Mutating a minibinder against a STAS/SEC14 domain-containing protein

The target is a STAS/SEC14 domain-containing protein from Hymenobacter.

Target sequence: MLPFPTTVTEAYLTQYRPDLHILILRWLRPQTMPEIQASYAQLLVLSQEYGCARWLLDGRREGPLDLAVTHWLSDFFFPEAVRALAPQRVYMAALSSPARLQQFHSDATVAPAVTRALAPEQPYHTAVFLTEAEALIWLDAQPR

Starting binder: MERYMEFAVITKKEFDETLKYLKEKGIKYRIARLGYKNENGEVAIVYFLFFTDEEGKQRVLIAN

Modelled complex:
Amino acid sequence: MLPFPTTVTEAYLTQYRPDLHILILRWLRPQTMPEIQASYAQLLVLSQEYGCARWLLDGRREGPLDLAVTHWLSDFFFPEAVRALAPQRVYMAALSSPARLQQFHSDATVAPAVTRALAPEQPYHTAVFLTEAEALIWLDAQPR
Amino acid sequence: MERYMEFAVITKKEFDETLKYLKEKGIKYRIARLGYKNENGEVAIVYFLFFTDEEGKQRVLIAN
Repeated sequence: MLPFPTTVTEAYLTQYRPDLHILILRWLRPQTMPEIQASYAQLLVLSQEYGCARWLLDGRREGPLDLAVTHWLSDFFFPEAVRALAPQRVYMAALSSPARLQQFHSDATVAPAVTRALAPEQPYHTAVFLTEAEALIWLDAQPR
Repeated sequence: MERYMEFAVITKKEFDETLKYLKEKGIKYRIARLGYKNENGEVAIVYFLFFTDEEGKQRVLIAN
């Protein structure tokens, strides 16, 4: 039982950019499921506090695409975020590594789930980029 | 600069005791509750408690 374990975490950081009206979430290393869940939970809390549903999600340092994480996001977190942030539209610019993009194209165990999570039919809007500059341009083009 | 979070996965009892402590001390906190499918395929709620402790460290307590 470790109610306050002394784990120094540089797992992720958050930043609100009022000048851009975006929230940034950066994962600084590969994350465990509890760390992923905590980072997204904090993102949602901050989104409500700042009235901001425009997200830069910097996953360039994450490990491989994970089926359990993908399902959790699509089945539980994203629907909750859409509900909690309505009537704001949720816009997500995802920064990915080349390795994760290659995995999406080559790994049939995750591709269907990722495709579903990113589908244009979803009540949220997602775009994937390799560079922060392109992601920020895309977000700037989305409604404020 | 950017906020870094110190993580702990704890029991729900420990979570509730910490929350009581934060309320008694007047320490500002945030709570989130999110769904998760556990290893048995059951939908469960995961609880998150975000606060800055009395030493200035940013903490996340996670309970199921």

Every structure and outcome here is a computer prediction, and none is a laboratory measurement.

1. Problem: Binder R30 lies against target V45 and forms a salt bridge with E49, while binder I62 rests on target P34 and A38. What follows from R to K at position 30 and I to M at position 62? Solution: The predicted gain is large, and both mutations are kept. K30 retains V45 without the salt bridge, and M62 touches P34 and Q37. Flexible methionine may fit this helix better, though neither mutation is tested alone.

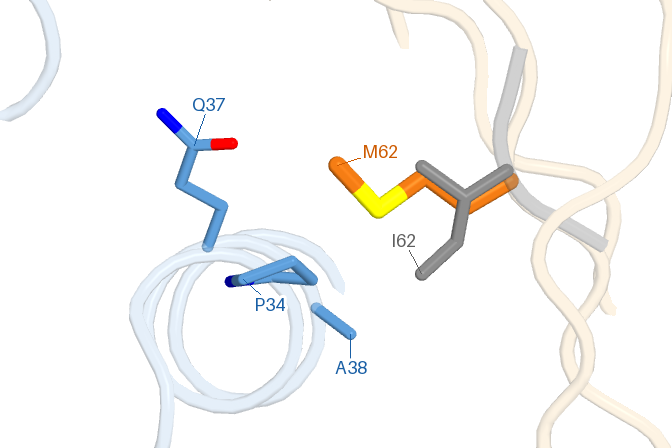
I to M at position 62 near target P34, Q37 and A38, with the old side chain gray, the new one orange and target residues blue. Throughout, dashed lines are the polar contacts of just the one model drawn; a bond that most other predictions lack is treated as absent in the text.

2. Problem: Binder R3 grazes target Y12, and binder Y36 brushes target Q37, W72 and F76. How does a mutant fare with R to K at position 3 and Y to E at position 36? Solution: It comes out far behind in the prediction and is dropped. K3 has no stable contact, and E36 hydrogen-bonds to Q37. Placing a charge near the target's aromatic rings may cost more than that bond returns.

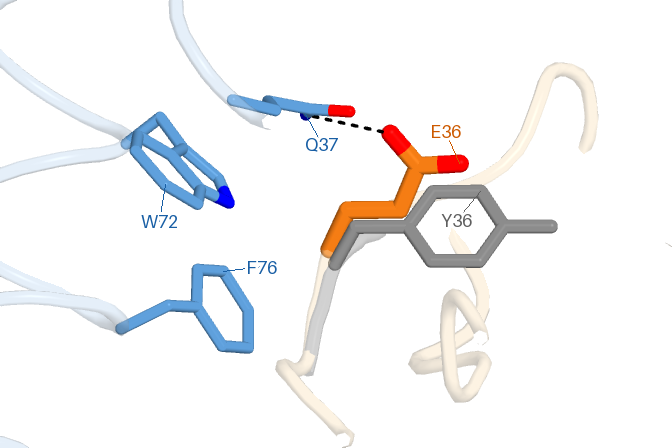
Y to E at position 36, with target Q37, W72 and F76.

3. Problem: Binder F7 touches target P34, E35 and A38 and makes a backbone hydrogen bond with T7. Binder F48 covers target Q37, A38 and A41. What about F to Y at position 7 with F to R at position 48? Solution: The predicted effect is strongly negative, and the mutant is discarded. It cannot be placed reliably on the target. Burying arginine against alanines is a plausible cause, but the tyrosine may contribute.

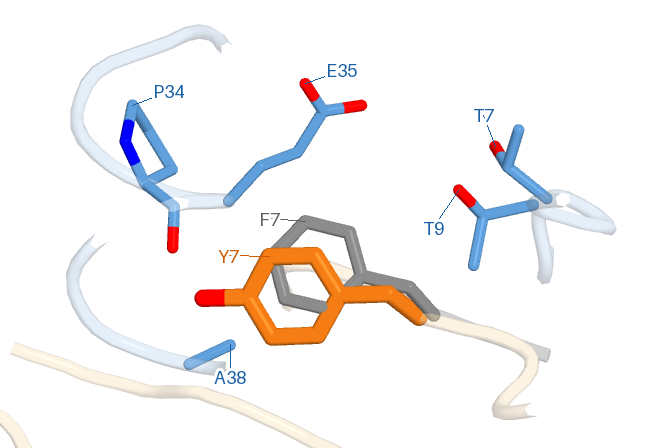
F to Y at position 7, overlaid on the earlier pose, with target T7, P34, E35 and A38.

4. Problem: Binder R3 only skims target Y12, and binder V46 has no consistent partner. What comes of R to K at position 3 and V to L at position 46? Solution: The pair is predicted to stabilize the complex, giving a new best design so far. K3 lightly touches target Y12 and L13, while L46 reaches Q37. Leucine's extra length may explain the gain, although the pairing leaves that unproven.

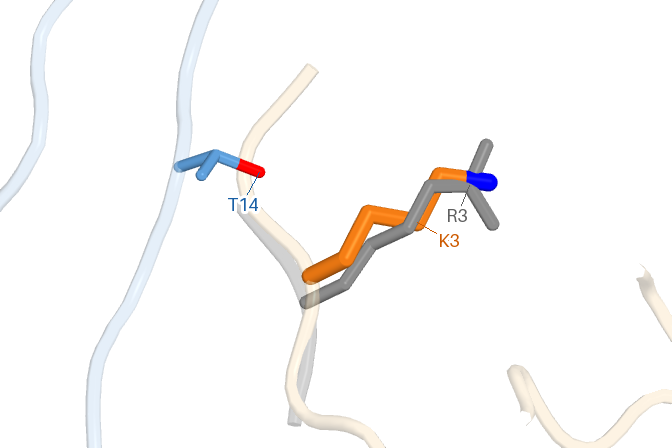
R to K at position 3, with target T14.

5. Problem: Binder Y4, in the N-terminal loop, lies against target E10 and L13. What does Y to K at position 4 do? Solution: The prediction hardly moves, so Y4 stays. K4 forms a salt bridge with E10 and still touches L13. An exposed charge pair competes with water and may only replace what the ring provides.

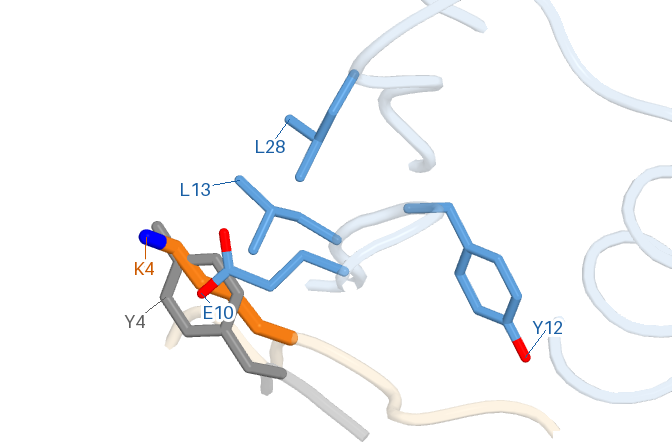
Y to K at position 4, with target E10, Y12, L13 and L28.

6. Problem: Binder M1 makes no lasting contact, and binder F7 sits on target P34, E35 and A38. Where do M to Y at position 1 and F to K at position 7 lead? Solution: The mutant comes out about level and is not kept. The binder shifts, Y1 meets target R29, and K7 makes a backbone hydrogen bond with target T7. The ring at position 7 seems dispensable here, perhaps because new contacts compensate.

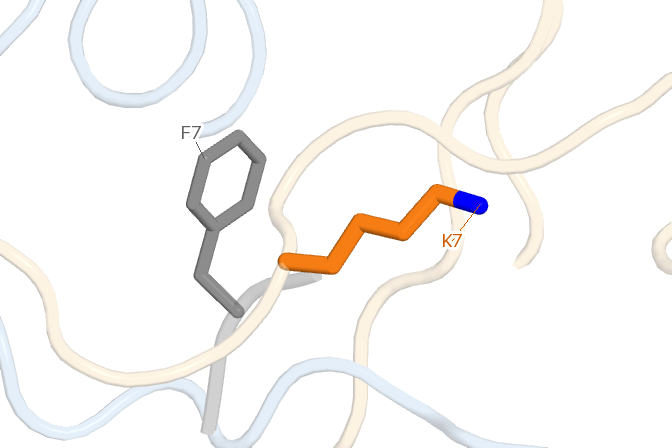
F to K at position 7, with the old binder overlaid on the new pose and no target residue near enough to draw.

7. Problem: Binder I10 touches target F4, and binder L34 nestles among target A41, W72, F77 and E80. What happens with I to E at position 10 and L to R at position 34? Solution: A large loss is predicted, and both are rejected. No dependable pose emerges. Each mutation brings a charge to a largely hydrophobic contact, so either could be responsible.

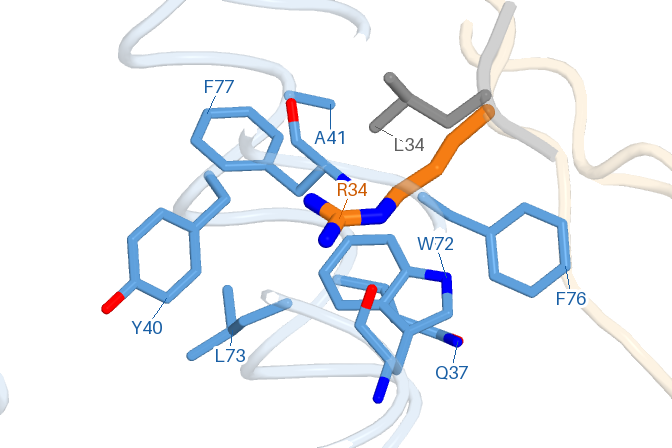
L to R at position 34, overlaid on the earlier pose, with target A41, W72, F76 and F77.

8. Problem: Binder K3 makes only glancing contact with target Y12 and L13. How does K to V at position 3 compare? Solution: The predicted effect is neutral, and K3 remains. V3 forms a backbone hydrogen bond with target T14. Such bonds need no particular side chain, which may explain the tolerance.

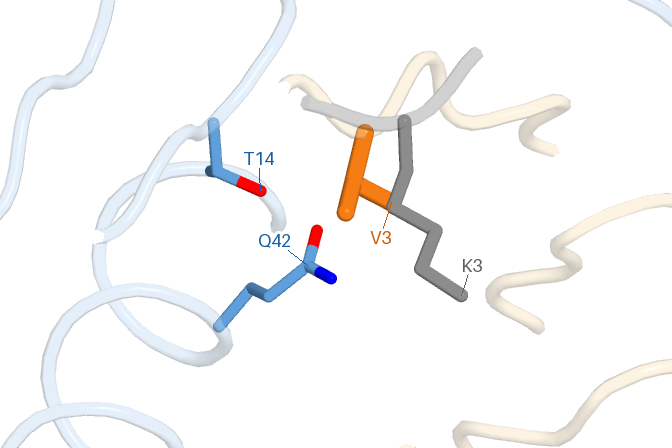
K to V at position 3, with target T14 and Q42.

9. Problem: Binder F51 leans on L2, near the target's N terminus. What is the effect of F to I at position 51? Solution: Little changes in the prediction, so F51 is retained. I51 scarcely reaches L2, while the binder's N-terminal segment picks up contacts with target V8 and T9. The ring's contact is probably peripheral.

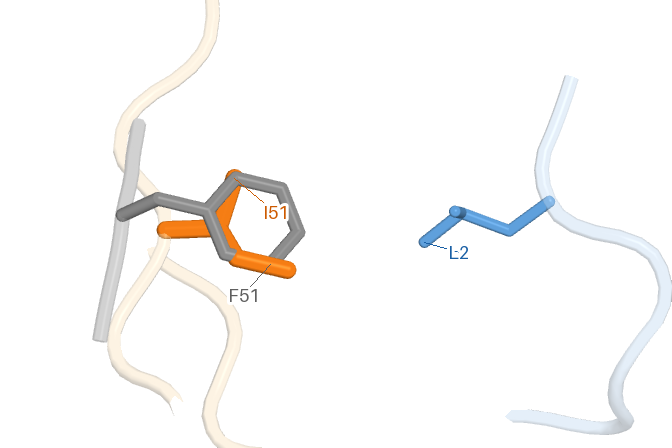
F to I at position 51, with target L2.

10. Problem: Binder E2 brushes target T14, and binder L34 contacts target A41, W72, F77 and E80. What results from E to D at position 2 and L to F at position 34? Solution: This mutant is predicted to destabilize the complex and is set aside. D2 has no regular partner, while F34 keeps all of leucine's and adds target L44. The rigid ring may fit less comfortably despite touching more, though D2 could also matter.

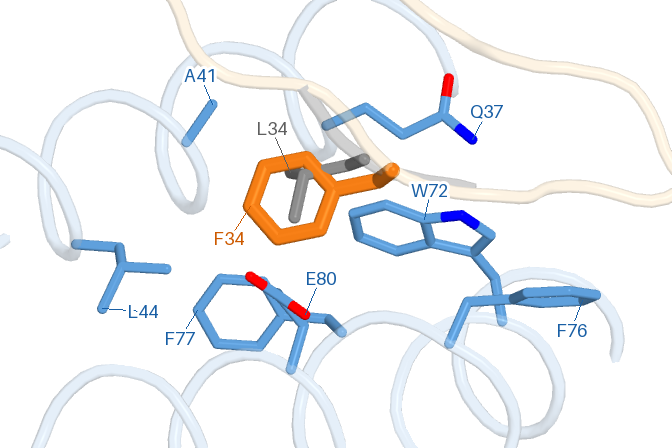
L to F at position 34, with target A41, L44, W72, F77 and E80.

11. Problem: Binder K37 lies on target F76, and binder R59 grazes target L2 and T6. How do K to L at position 37 and R to L at position 59 fare? Solution: The predicted effect is sharply negative, and neither is kept. L37 still touches F76 and L59 meets target F4, but the binder moves, losing contacts with target E10, P34 and E35. The added hydrophobic surface may encourage a poorer pose.

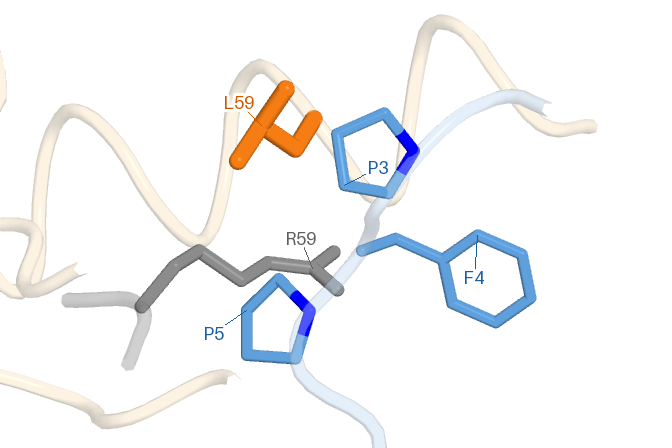
R to L at position 59, with the old binder overlaid on the new pose, near target P3, F4 and P5.

12. Problem: Binder V60 sits at the edge of contact with target Y12, A38 and Q42. What does V to Q at position 60 bring? Solution: The mutant comes out ahead in the prediction and becomes the best design so far. Q60 hydrogen-bonds to Y12 and to the backbone of A38, against which it also rests. Binder K3 gains a backbone bond with target T6. A longer, polar side chain apparently reaches partners that valine cannot satisfy.

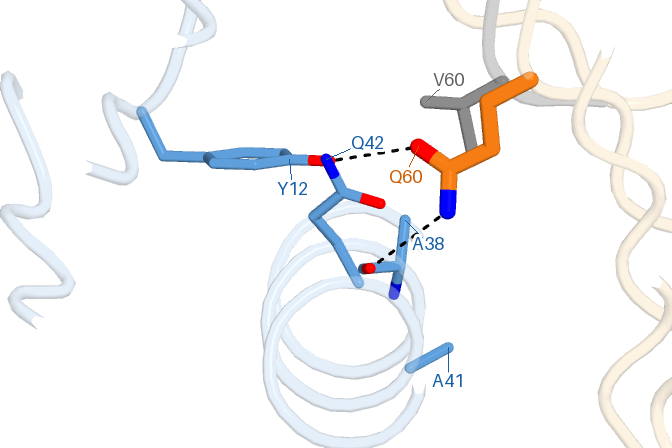
V to Q at position 60, with target Y12, A38, A41 and Q42.

13. Problem: With Q60 in place, binder Y4 rests on target V8. What does Y to K at position 4 do now? Solution: There is a predicted loss, so Y4 stays. K4 touches target E10, the pose changes, and binder K3 loses its backbone bonds with target T6 and V8. The mutation is neutral in mutant 5, so tyrosine probably matters by supporting this newer loop arrangement.

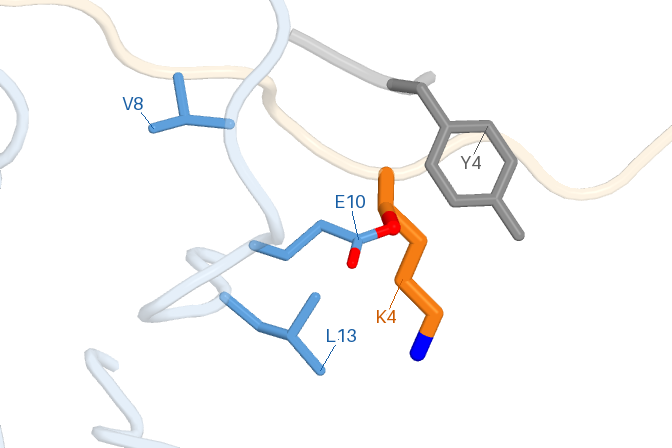
Y to K at position 4, with target V8, E10 and L13.

14. Problem: Binder Q60 hydrogen-bonds to target Y12 and the A38 backbone. What follows from Q to H at position 60? Solution: The prediction is essentially unchanged, and Q60 is retained. H60 hydrogen-bonds to target Y12 and Q42, although binder K3 loses its backbone bonds. Both side chains bond to Y12, suggesting that this polar contact is the useful feature.

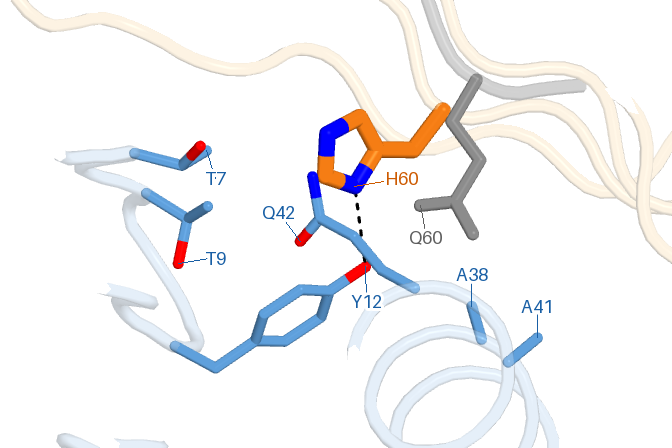
Q to H at position 60, with target Y12, A38 and Q42.

15. Problem: Binder L34 touches target A41, W72, F77 and E80, and binder F50 spans target A41, Q42 and V45. What about L to P at position 34 with F to M at position 50? Solution: The pair is predicted to destabilize the complex severely and is dropped. P34 in the binder keeps only W72, and M50 only V45. Thinner packing is a likely cause, and proline may also distort the strand.

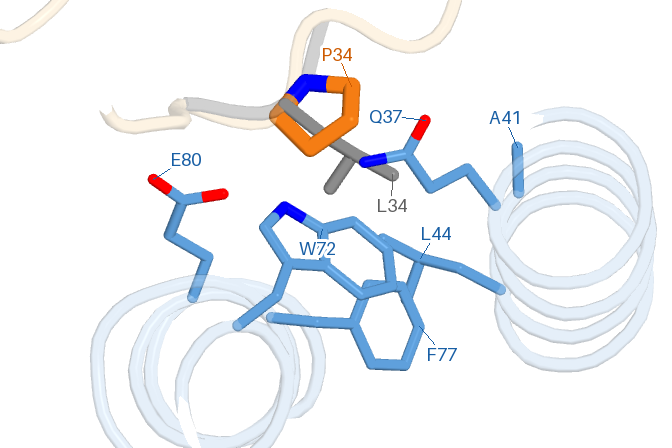
L to P at position 34, with target A41, W72, F77 and E80.

16. Problem: Binder Y4 contacts target V8, and the backbone of binder G35 hydrogen-bonds to target W72. What comes of Y to E at position 4 and G to M at position 35? Solution: The mutant falls behind in the prediction and is not adopted. M35 keeps the bond and adds target F76, but E4 has no steady partner. The pose shifts, binder K3 loses its backbone bonds, and binder E2 approaches the like-charged target E10. The resemblance to mutant 13 points to the missing tyrosine, without clearing M35.

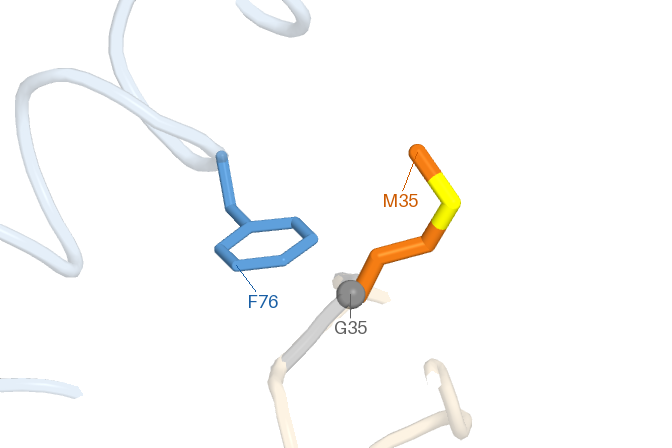
G to M at position 35, with target F76.

17. Problem: Binder K37 lies against target F76, while binder R59 has no persistent contact. What happens with K to Y at position 37 and R to K at position 59? Solution: The predicted result is about even, so neither is kept. Y37 touches F76 and hydrogen-bonds to target D75, while K59 stays free. The contacts do not explain why the added bond brings no gain.

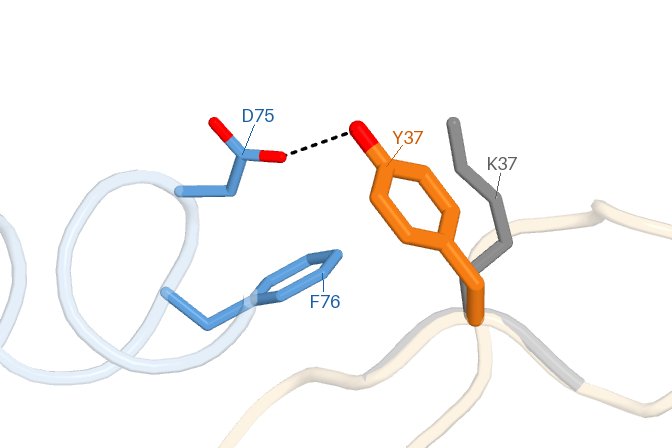
K to Y at position 37, with target D75 and F76.

The best design overall is mutant 12, which carries K3, K30, L46, Q60 and M62. It comes out far ahead of the start, with a confidently predicted interface.

Final binder: MEKYMEFAVITKKEFDETLKYLKEKGIKYKIARLGYKNENGEVAILYFLFFTDEEGKQRQLMAN

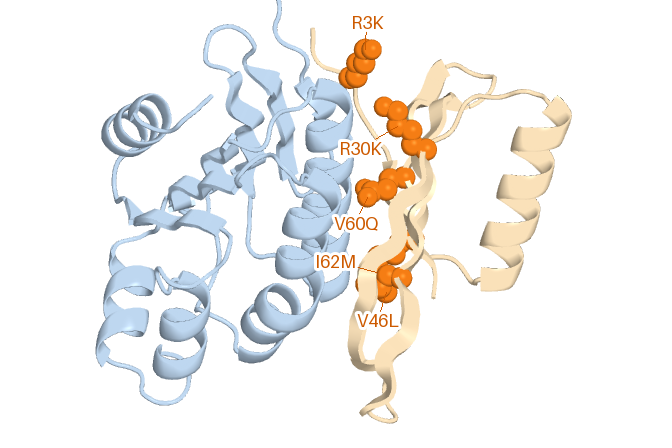
The final complex, with the target pale blue, the binder pale orange and side chains that differ from the start as orange spheres.

What does this target want? The predictions favor a mostly hydrophobic binder sheet laid against its helices. Binder L34 sits among target A41, W72 and F77, beside the backbone bond from binder G35 to W72. Binder F48 and F50 cover the target helix from Q37 to V45, with L46 and M62 near Q37. Support for these choices comes from paired mutations, so their individual shares are uncertain.

The clearest single preference is for a hydrogen-bonding side chain at binder position 60, glutamine or histidine, that reaches target Y12. At the edges, binder K30 pairs with target E49, and K37 rests on target F76. With Q60 present, the predictions favor keeping binder Y4 against target V8, where the neighboring K3 makes backbone bonds. Binder positions 3, 7 and 51 look more forgiving in the settings tested.

The predictions disfavor mutants that bring charge to binder positions 10, 34, 36 or 48, put proline or phenylalanine at 34, or place leucine at both 37 and 59. An added salt bridge or hydrogen bond does not by itself ensure a predicted gain.